Biochemist: The target is a START-like domain-containing protein from Prevotellaceae: MEKNKVNIEHELRSKSAGFIWSMLSTPEGLAKWLSDEVRLNGDLFTFTWGNVWSDHEIRTSAVIDKKKFDYIRFRWCGEEYKDTYWELKMNKSDVTGDFVLMITDFAPEGEKDTVVDIWQANLSALRRATGL

The starting nanobody is: EVQLVESGGGVVQPGGSLRLSCAASGFTLDIYKSYWYRQAAGIERELIASISSDGSANYVDSVKGRFTISRDNSENTMYLQMNSLRAEDTGLYYCASREETEDDGMQSVVYYWGQGTLVTVSS

Structural biologist: All structures and binding effects here are computed predictions, not measurements.

Biochemist: Numbering sequentially along each chain, does binding drop after mutating Gly105 to Ala and Tyr111 to His in the binder's CDR3?

Structural biologist: Yes, predicted binding drops sharply. Tyr111 lies against target Asp43 and the Val63 to Lys66 strand, while Gly105 only grazes target Lys67 and Lys68. The variant has no reliable placement, perhaps because histidine cannot reproduce tyrosine's fit. The parent sequence stays.

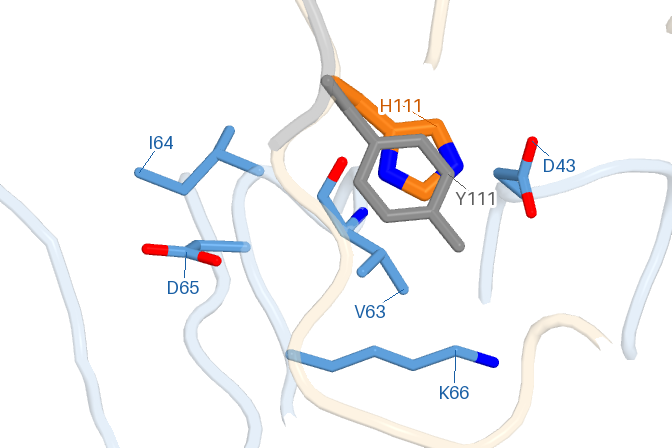
Tyr111 to His overlaid on the parent pose, with the old side chain gray, the new orange, and target Asp43 and Val63 to Lys66 blue. Dashes in these pictures mark polar contacts in a single prediction; only those that persist from model to model count as bonds in the text.

Biochemist: Would Gly105 to Asp with Val110 to Met, both in CDR3, bind any differently from the parent sequence?

Structural biologist: Yes, more strongly in the model. Val110 only skims target Ile64 and Asp65, whereas the longer methionine rests against Asp65. Asp105 just brushes target Lys68. Binder Arg98, Met106 and Ser108 gain contacts with target Asp43, Phe69 and Asp65, respectively. Better packing may explain the gain, though neither mutation is isolated. Both carry forward.

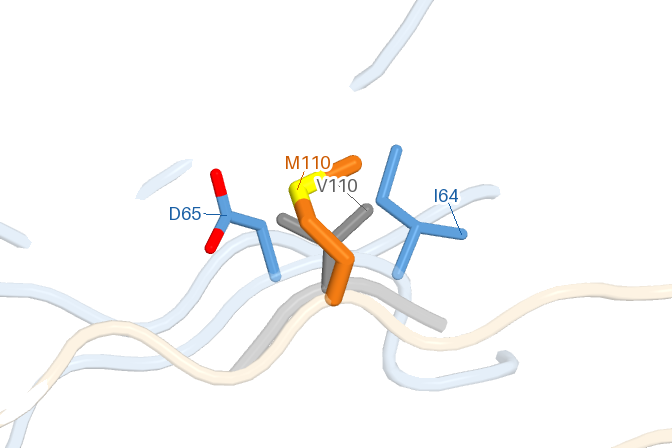
Val110 to Met beside target Ile64 and Asp65.

Biochemist: Should I expect Val109 to Thr and Tyr111 to Asn, in CDR3, to leave binding intact?

Structural biologist: No, expect much weaker binding. These residues form backbone hydrogen bonds with target Lys66 and Ile64, like a neighboring strand. The variant cannot be placed confidently, so that pairing may need support from the side chains.

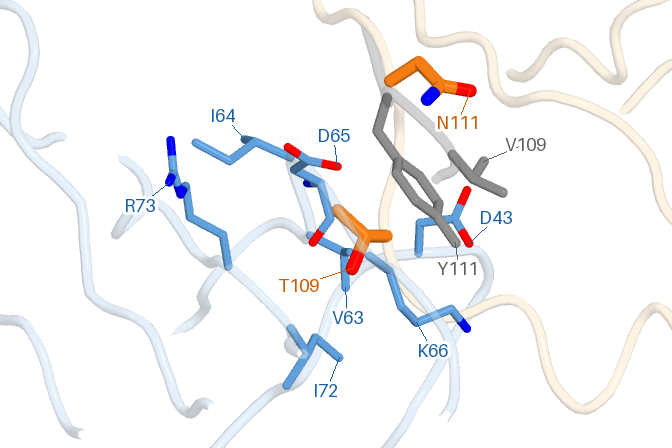
Val109 to Thr and Tyr111 to Asn on the parent pose, near target Asp43 and Val63 to Lys66.

Biochemist: How do Ala96 to Asn and Asp105 to Gly, in CDR3, change affinity?

Structural biologist: They raise predicted affinity greatly. Ala96 has no lasting contact, but Asn96 hydrogen-bonds to target Asp43, whose carboxylate suits an amide donor. Position 105 stays peripheral. Binder Tyr35, Glu44 and Leu47 gain packing with target Asp43, Arg59 and Gly42, while Met106 and Ser108 lose contacts. The new bond is a plausible cause, although the mutations come together. Both enter the parent sequence.

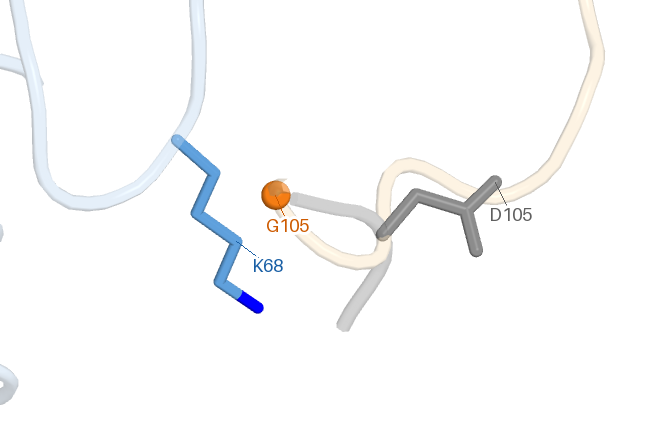
Asp105 to Gly near target Lys68, with the old binder overlaid on the new pose.

Biochemist: Does binding fall with Gly105 to Asp and Tyr111 to Gly?

Structural biologist: Yes, predicted binding falls steeply, and no convincing complex emerges. Glycine removes the ring spanning target Asp43 and the strand, and loosens the backbone. Since Asp105 is tolerated in an earlier design, losing tyrosine is the likelier cause.

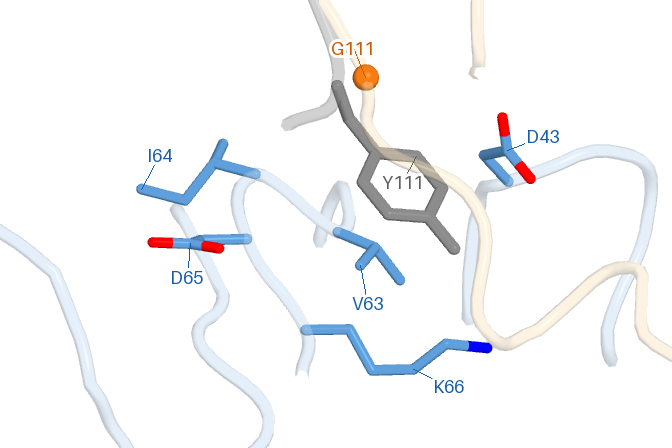
Tyr111 to Gly on the parent pose, beside target Asp43 and Val63 to Lys66.

Biochemist: Would Tyr35 to Arg in CDR1 and Asp103 to Lys in CDR3 make any difference?

Structural biologist: Yes, modelled binding is far weaker, with a different pose. Tyr35 sits against target Gly42 and Asp43, whereas Arg35 finds no steady partner. Asp103 grazes target Lys68, but Lys103 ends up near target Arg59. Lost packing and charge repulsion may both contribute.

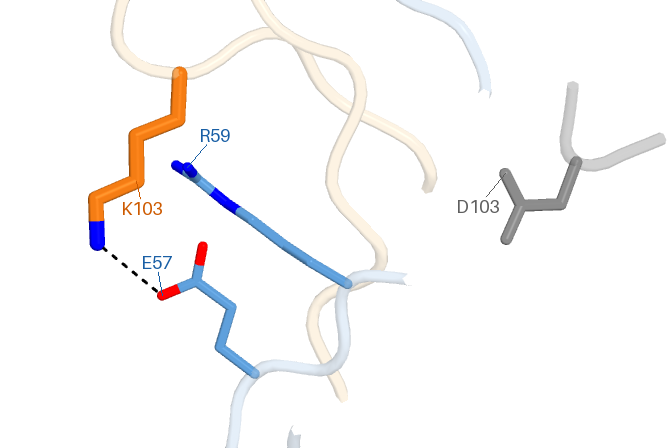
Asp103 to Lys near target Glu57 and Arg59, with the old binder on the new pose.

Biochemist: Should binding hold or change with Val109 to Asp and Tyr111 to Gln?

Structural biologist: It is predicted to change greatly for the worse, leaving no dependable pose. Aspartate favors strands less than valine does, and glutamine lacks a ring, so pairing with target Ile64 and Lys66 may suffer.

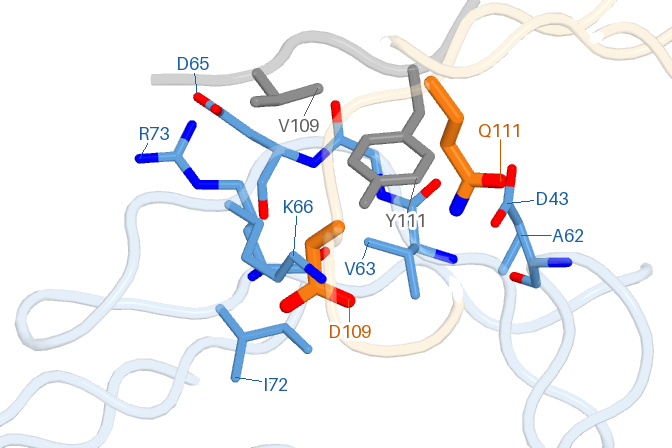
Val109 to Asp and Tyr111 to Gln on the parent pose, near target Asp43 and Ala62 to Lys66.

Biochemist: What do Val109 to Ala and Tyr111 to Leu do to affinity?

Structural biologist: They lower computed affinity substantially, and the binder's position along the target strand becomes uncertain. Both replacements are nonpolar, which suggests that hydrophobicity alone cannot preserve the fit.

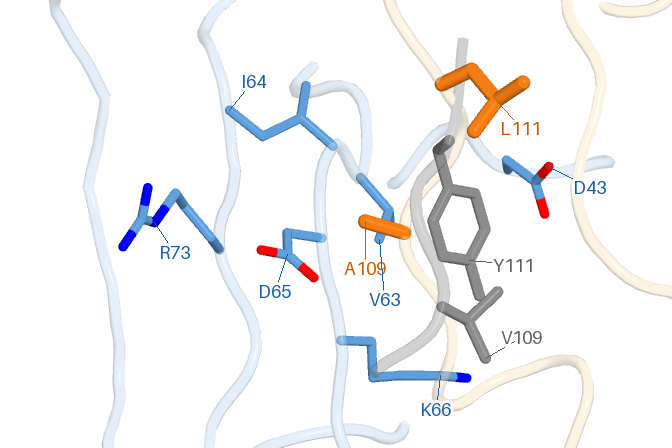
Val109 to Ala and Tyr111 to Leu on the parent pose, near target Asp43 and Val63 to Lys66.

Biochemist: Does binding go down after Asn96 to Thr and Tyr111 to Arg?

Structural biologist: Yes, far down in the prediction. Both original residues contact target Asp43. Threonine may be too short for the hydrogen bond, and although arginine could pair with an aspartate, no trustworthy arrangement appears.

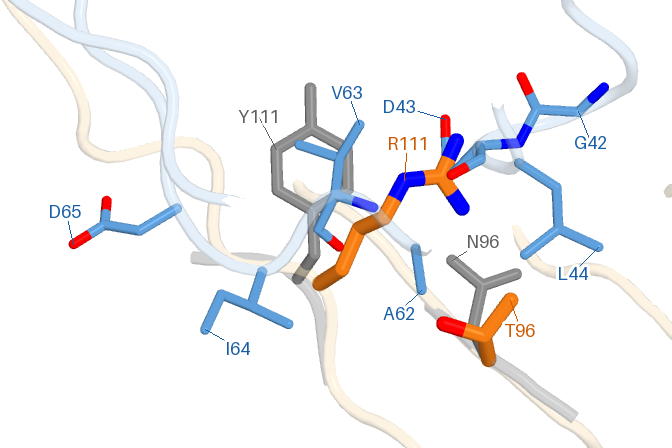
Asn96 to Thr and Tyr111 to Arg on the parent pose, near target Gly42 to Leu44 and Ala62 to Asp65.

Biochemist: Would Tyr35 to Phe, with Ser108 to Met in CDR3, bind differently from the parent sequence?

Structural biologist: Yes, much more weakly in the model. Phe35, lacking the hydroxyl, hardly reaches target Asp43. Ser108 makes only glancing contacts, while Met108 presses against target Asp43 and Ile64 and pairs with the latter's backbone. The pose shifts: binder Met106 gains contacts, but Tyr37 and Asn96 lose their hydrogen bonds to target Asp43. The new contacts apparently do not make up for the old.

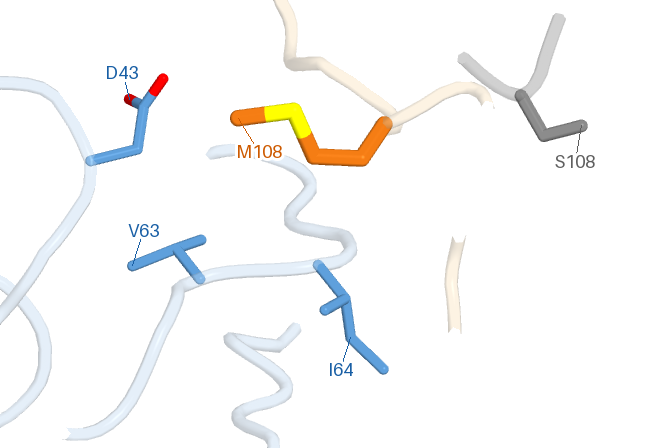
Ser108 to Met near target Asp43, Val63 and Ile64, with the old binder on the new pose.

Biochemist: Should I expect Ser108 to Tyr and Tyr111 to Val to alter binding?

Structural biologist: Yes, expect a large loss, with no settled pose. Valine probably covers less of the target strand than Tyr111, and a ring at binder position 108 does not compensate.

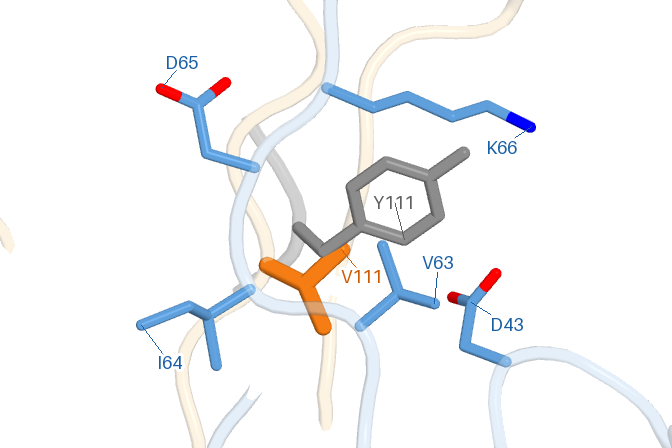
Tyr111 to Val beside target Asp43 and Val63 to Lys66.

Biochemist: How does affinity respond to Gly105 to Lys and Tyr111 to Trp?

Structural biologist: Predicted affinity falls a long way. Tryptophan may be too bulky for tyrosine's site, and lysine brings positive charge toward target Lys67 and Lys68. Without a reliable complex, both explanations are tentative.

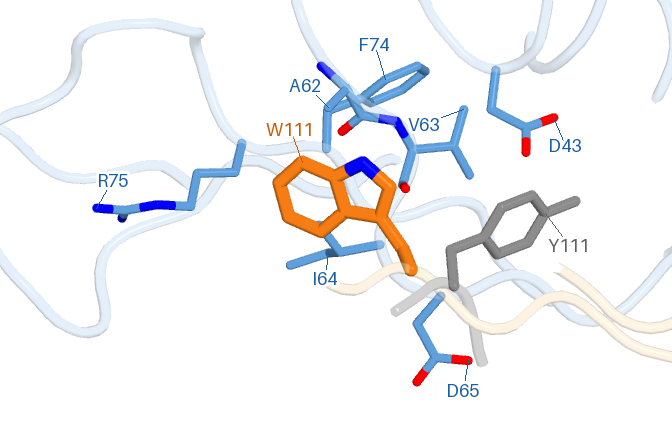
Tyr111 to Trp on the parent pose, near target Asp43 and Ala62 to Asp65.

Biochemist: Is binding reduced by Val109 to Ile and Tyr111 to Leu?

Structural biologist: Yes, modelled binding is greatly reduced, and placement is again uncertain. Isoleucine keeps valine's strand-friendly branching opposite target Lys66, so suspicion falls on Leu111, which also fares poorly alongside Ala109.

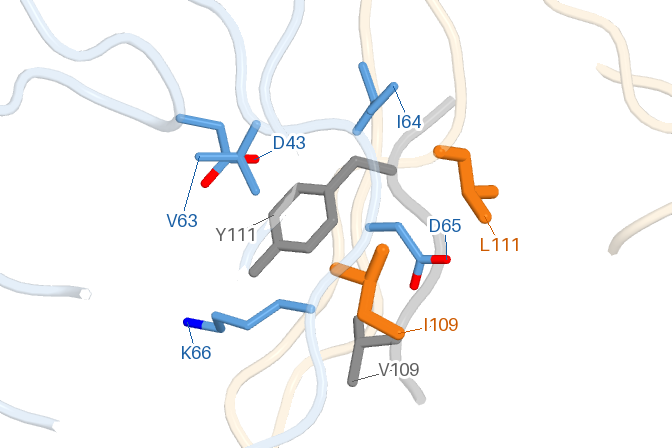
Val109 to Ile and Tyr111 to Leu on the parent pose, near target Asp43 and Val63 to Lys66.

Biochemist: Would Arg98 to His and Met110 to Tyr, in CDR3, bind any differently?

Structural biologist: Yes, far more weakly by prediction, with no clear pose. Arg98 forms a salt bridge with target Asp43, which the shorter, mostly neutral histidine is unlikely to keep. Tyrosine may also fit target Asp65 less well than flexible methionine.

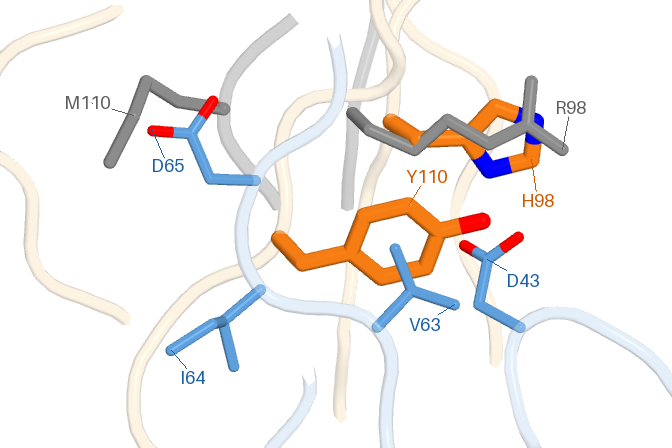
Arg98 to His and Met110 to Tyr on the parent pose, near target Asp43 and Val63 to Asp65.

Biochemist: Should Asn96 to His and Ser108 to Ile leave binding intact?

Structural biologist: No, computed binding is much worse, and the complex is poorly defined. Histidine may miss asparagine's hydrogen bond to target Asp43, while isoleucine may crowd the spot where serine skims target Asp65 to Lys67 and Tyr71.

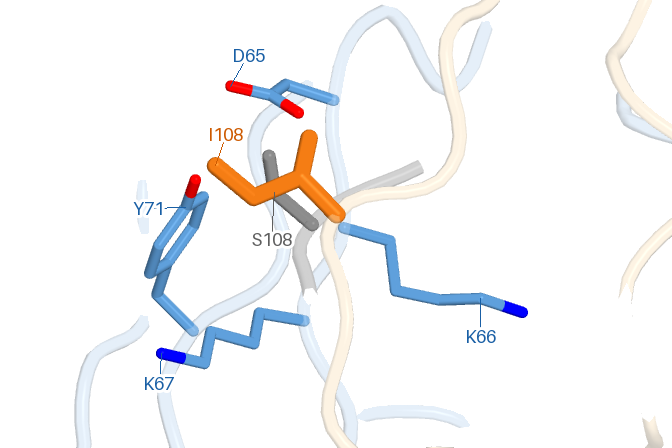
Ser108 to Ile beside target Asp65, Lys66, Lys67 and Tyr71.

Biochemist: How do Met110 to Arg and Tyr111 to Phe affect affinity?

Structural biologist: They lower predicted affinity sharply. Arg110 trades methionine's contact with target Asp65 for a salt bridge to target Glu57, and Phe111 moves to target His56 and Ile58. In the parent sequence, Tyr111 also hydrogen-bonds to target Lys66. The missing hydroxyl, the new charge or both could drive the move.

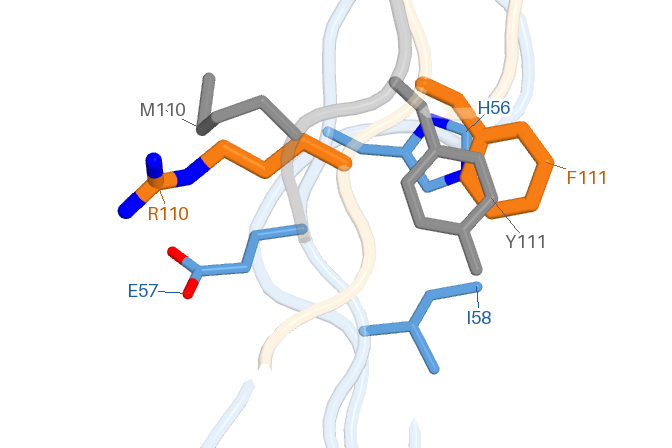
Met110 to Arg and Tyr111 to Phe near target His56 to Ile58, with the old binder on the new pose.

Biochemist: Does binding decline with Asp103 to Ile and Gly105 to Arg?

Structural biologist: Yes, predicted binding declines severely, with no credible placement. The original residues' faint contacts do not explain so large an effect, though removing an acid and adding a base near target Lys67 and Lys68 could cause repulsion.

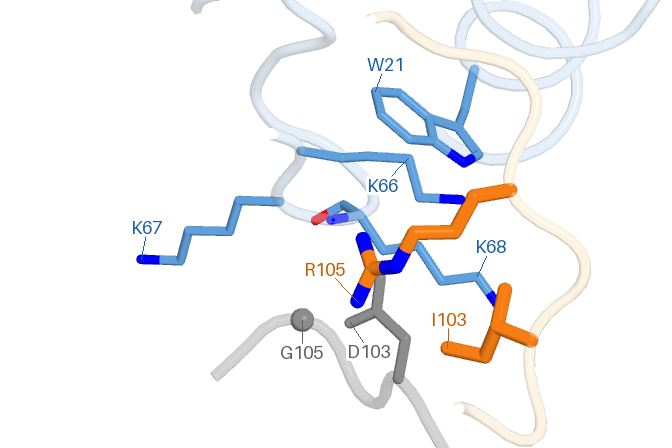
Asp103 to Ile and Gly105 to Arg on the parent pose, near target Trp21 and Lys66 to Lys68.

Biochemist: Which design is best overall?

Structural biologist: The one differing from the start by Ala96 to Asn and Val110 to Met. Its predicted binding is far better than the start's, with moderate confidence in the interface: EVQLVESGGGVVQPGGSLRLSCAASGFTLDIYKSYWYRQAAGIERELIASISSDGSANYVDSVKGRFTISRDNSENTMYLQMNSLRAEDTGLYYCNSREETEDDGMQSVMYYWGQGTLVTVSS

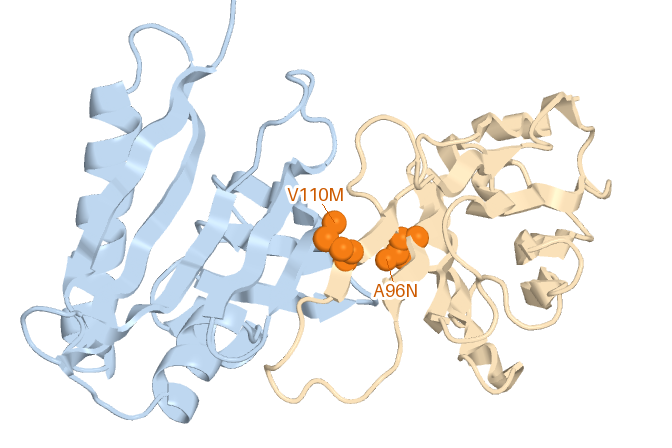
The final complex, with the target pale blue, the binder pale orange, and binder Asn96 and Met110 as orange spheres.

Biochemist: What does this target want from a binder?

Structural biologist: The predictions favor a CDR3 that pairs with the backbone of target Ile64 and Lys66, using strand-friendly Val109 and aromatic Tyr111, with flexible Met110 between them. They also favor surrounding target Asp43 with an amide at binder position 96, arginine at 98 and tyrosine at 35. In the framework, Tyr37, Arg45 and Trp113 cover target Leu44, Leu47 meets target Asn41 and Gly42, and Glu44 hydrogen-bonds to target Thr60, though none of these is varied.

Above all, the predictions favor keeping Tyr111, since every design replacing it fares far worse, even with another aromatic. They also argue against bulk at binder position 108, positive charge at 103 or 105, and disturbing the partners of target Asp43. Because the mutations come in pairs, each of these preferences remains an inference.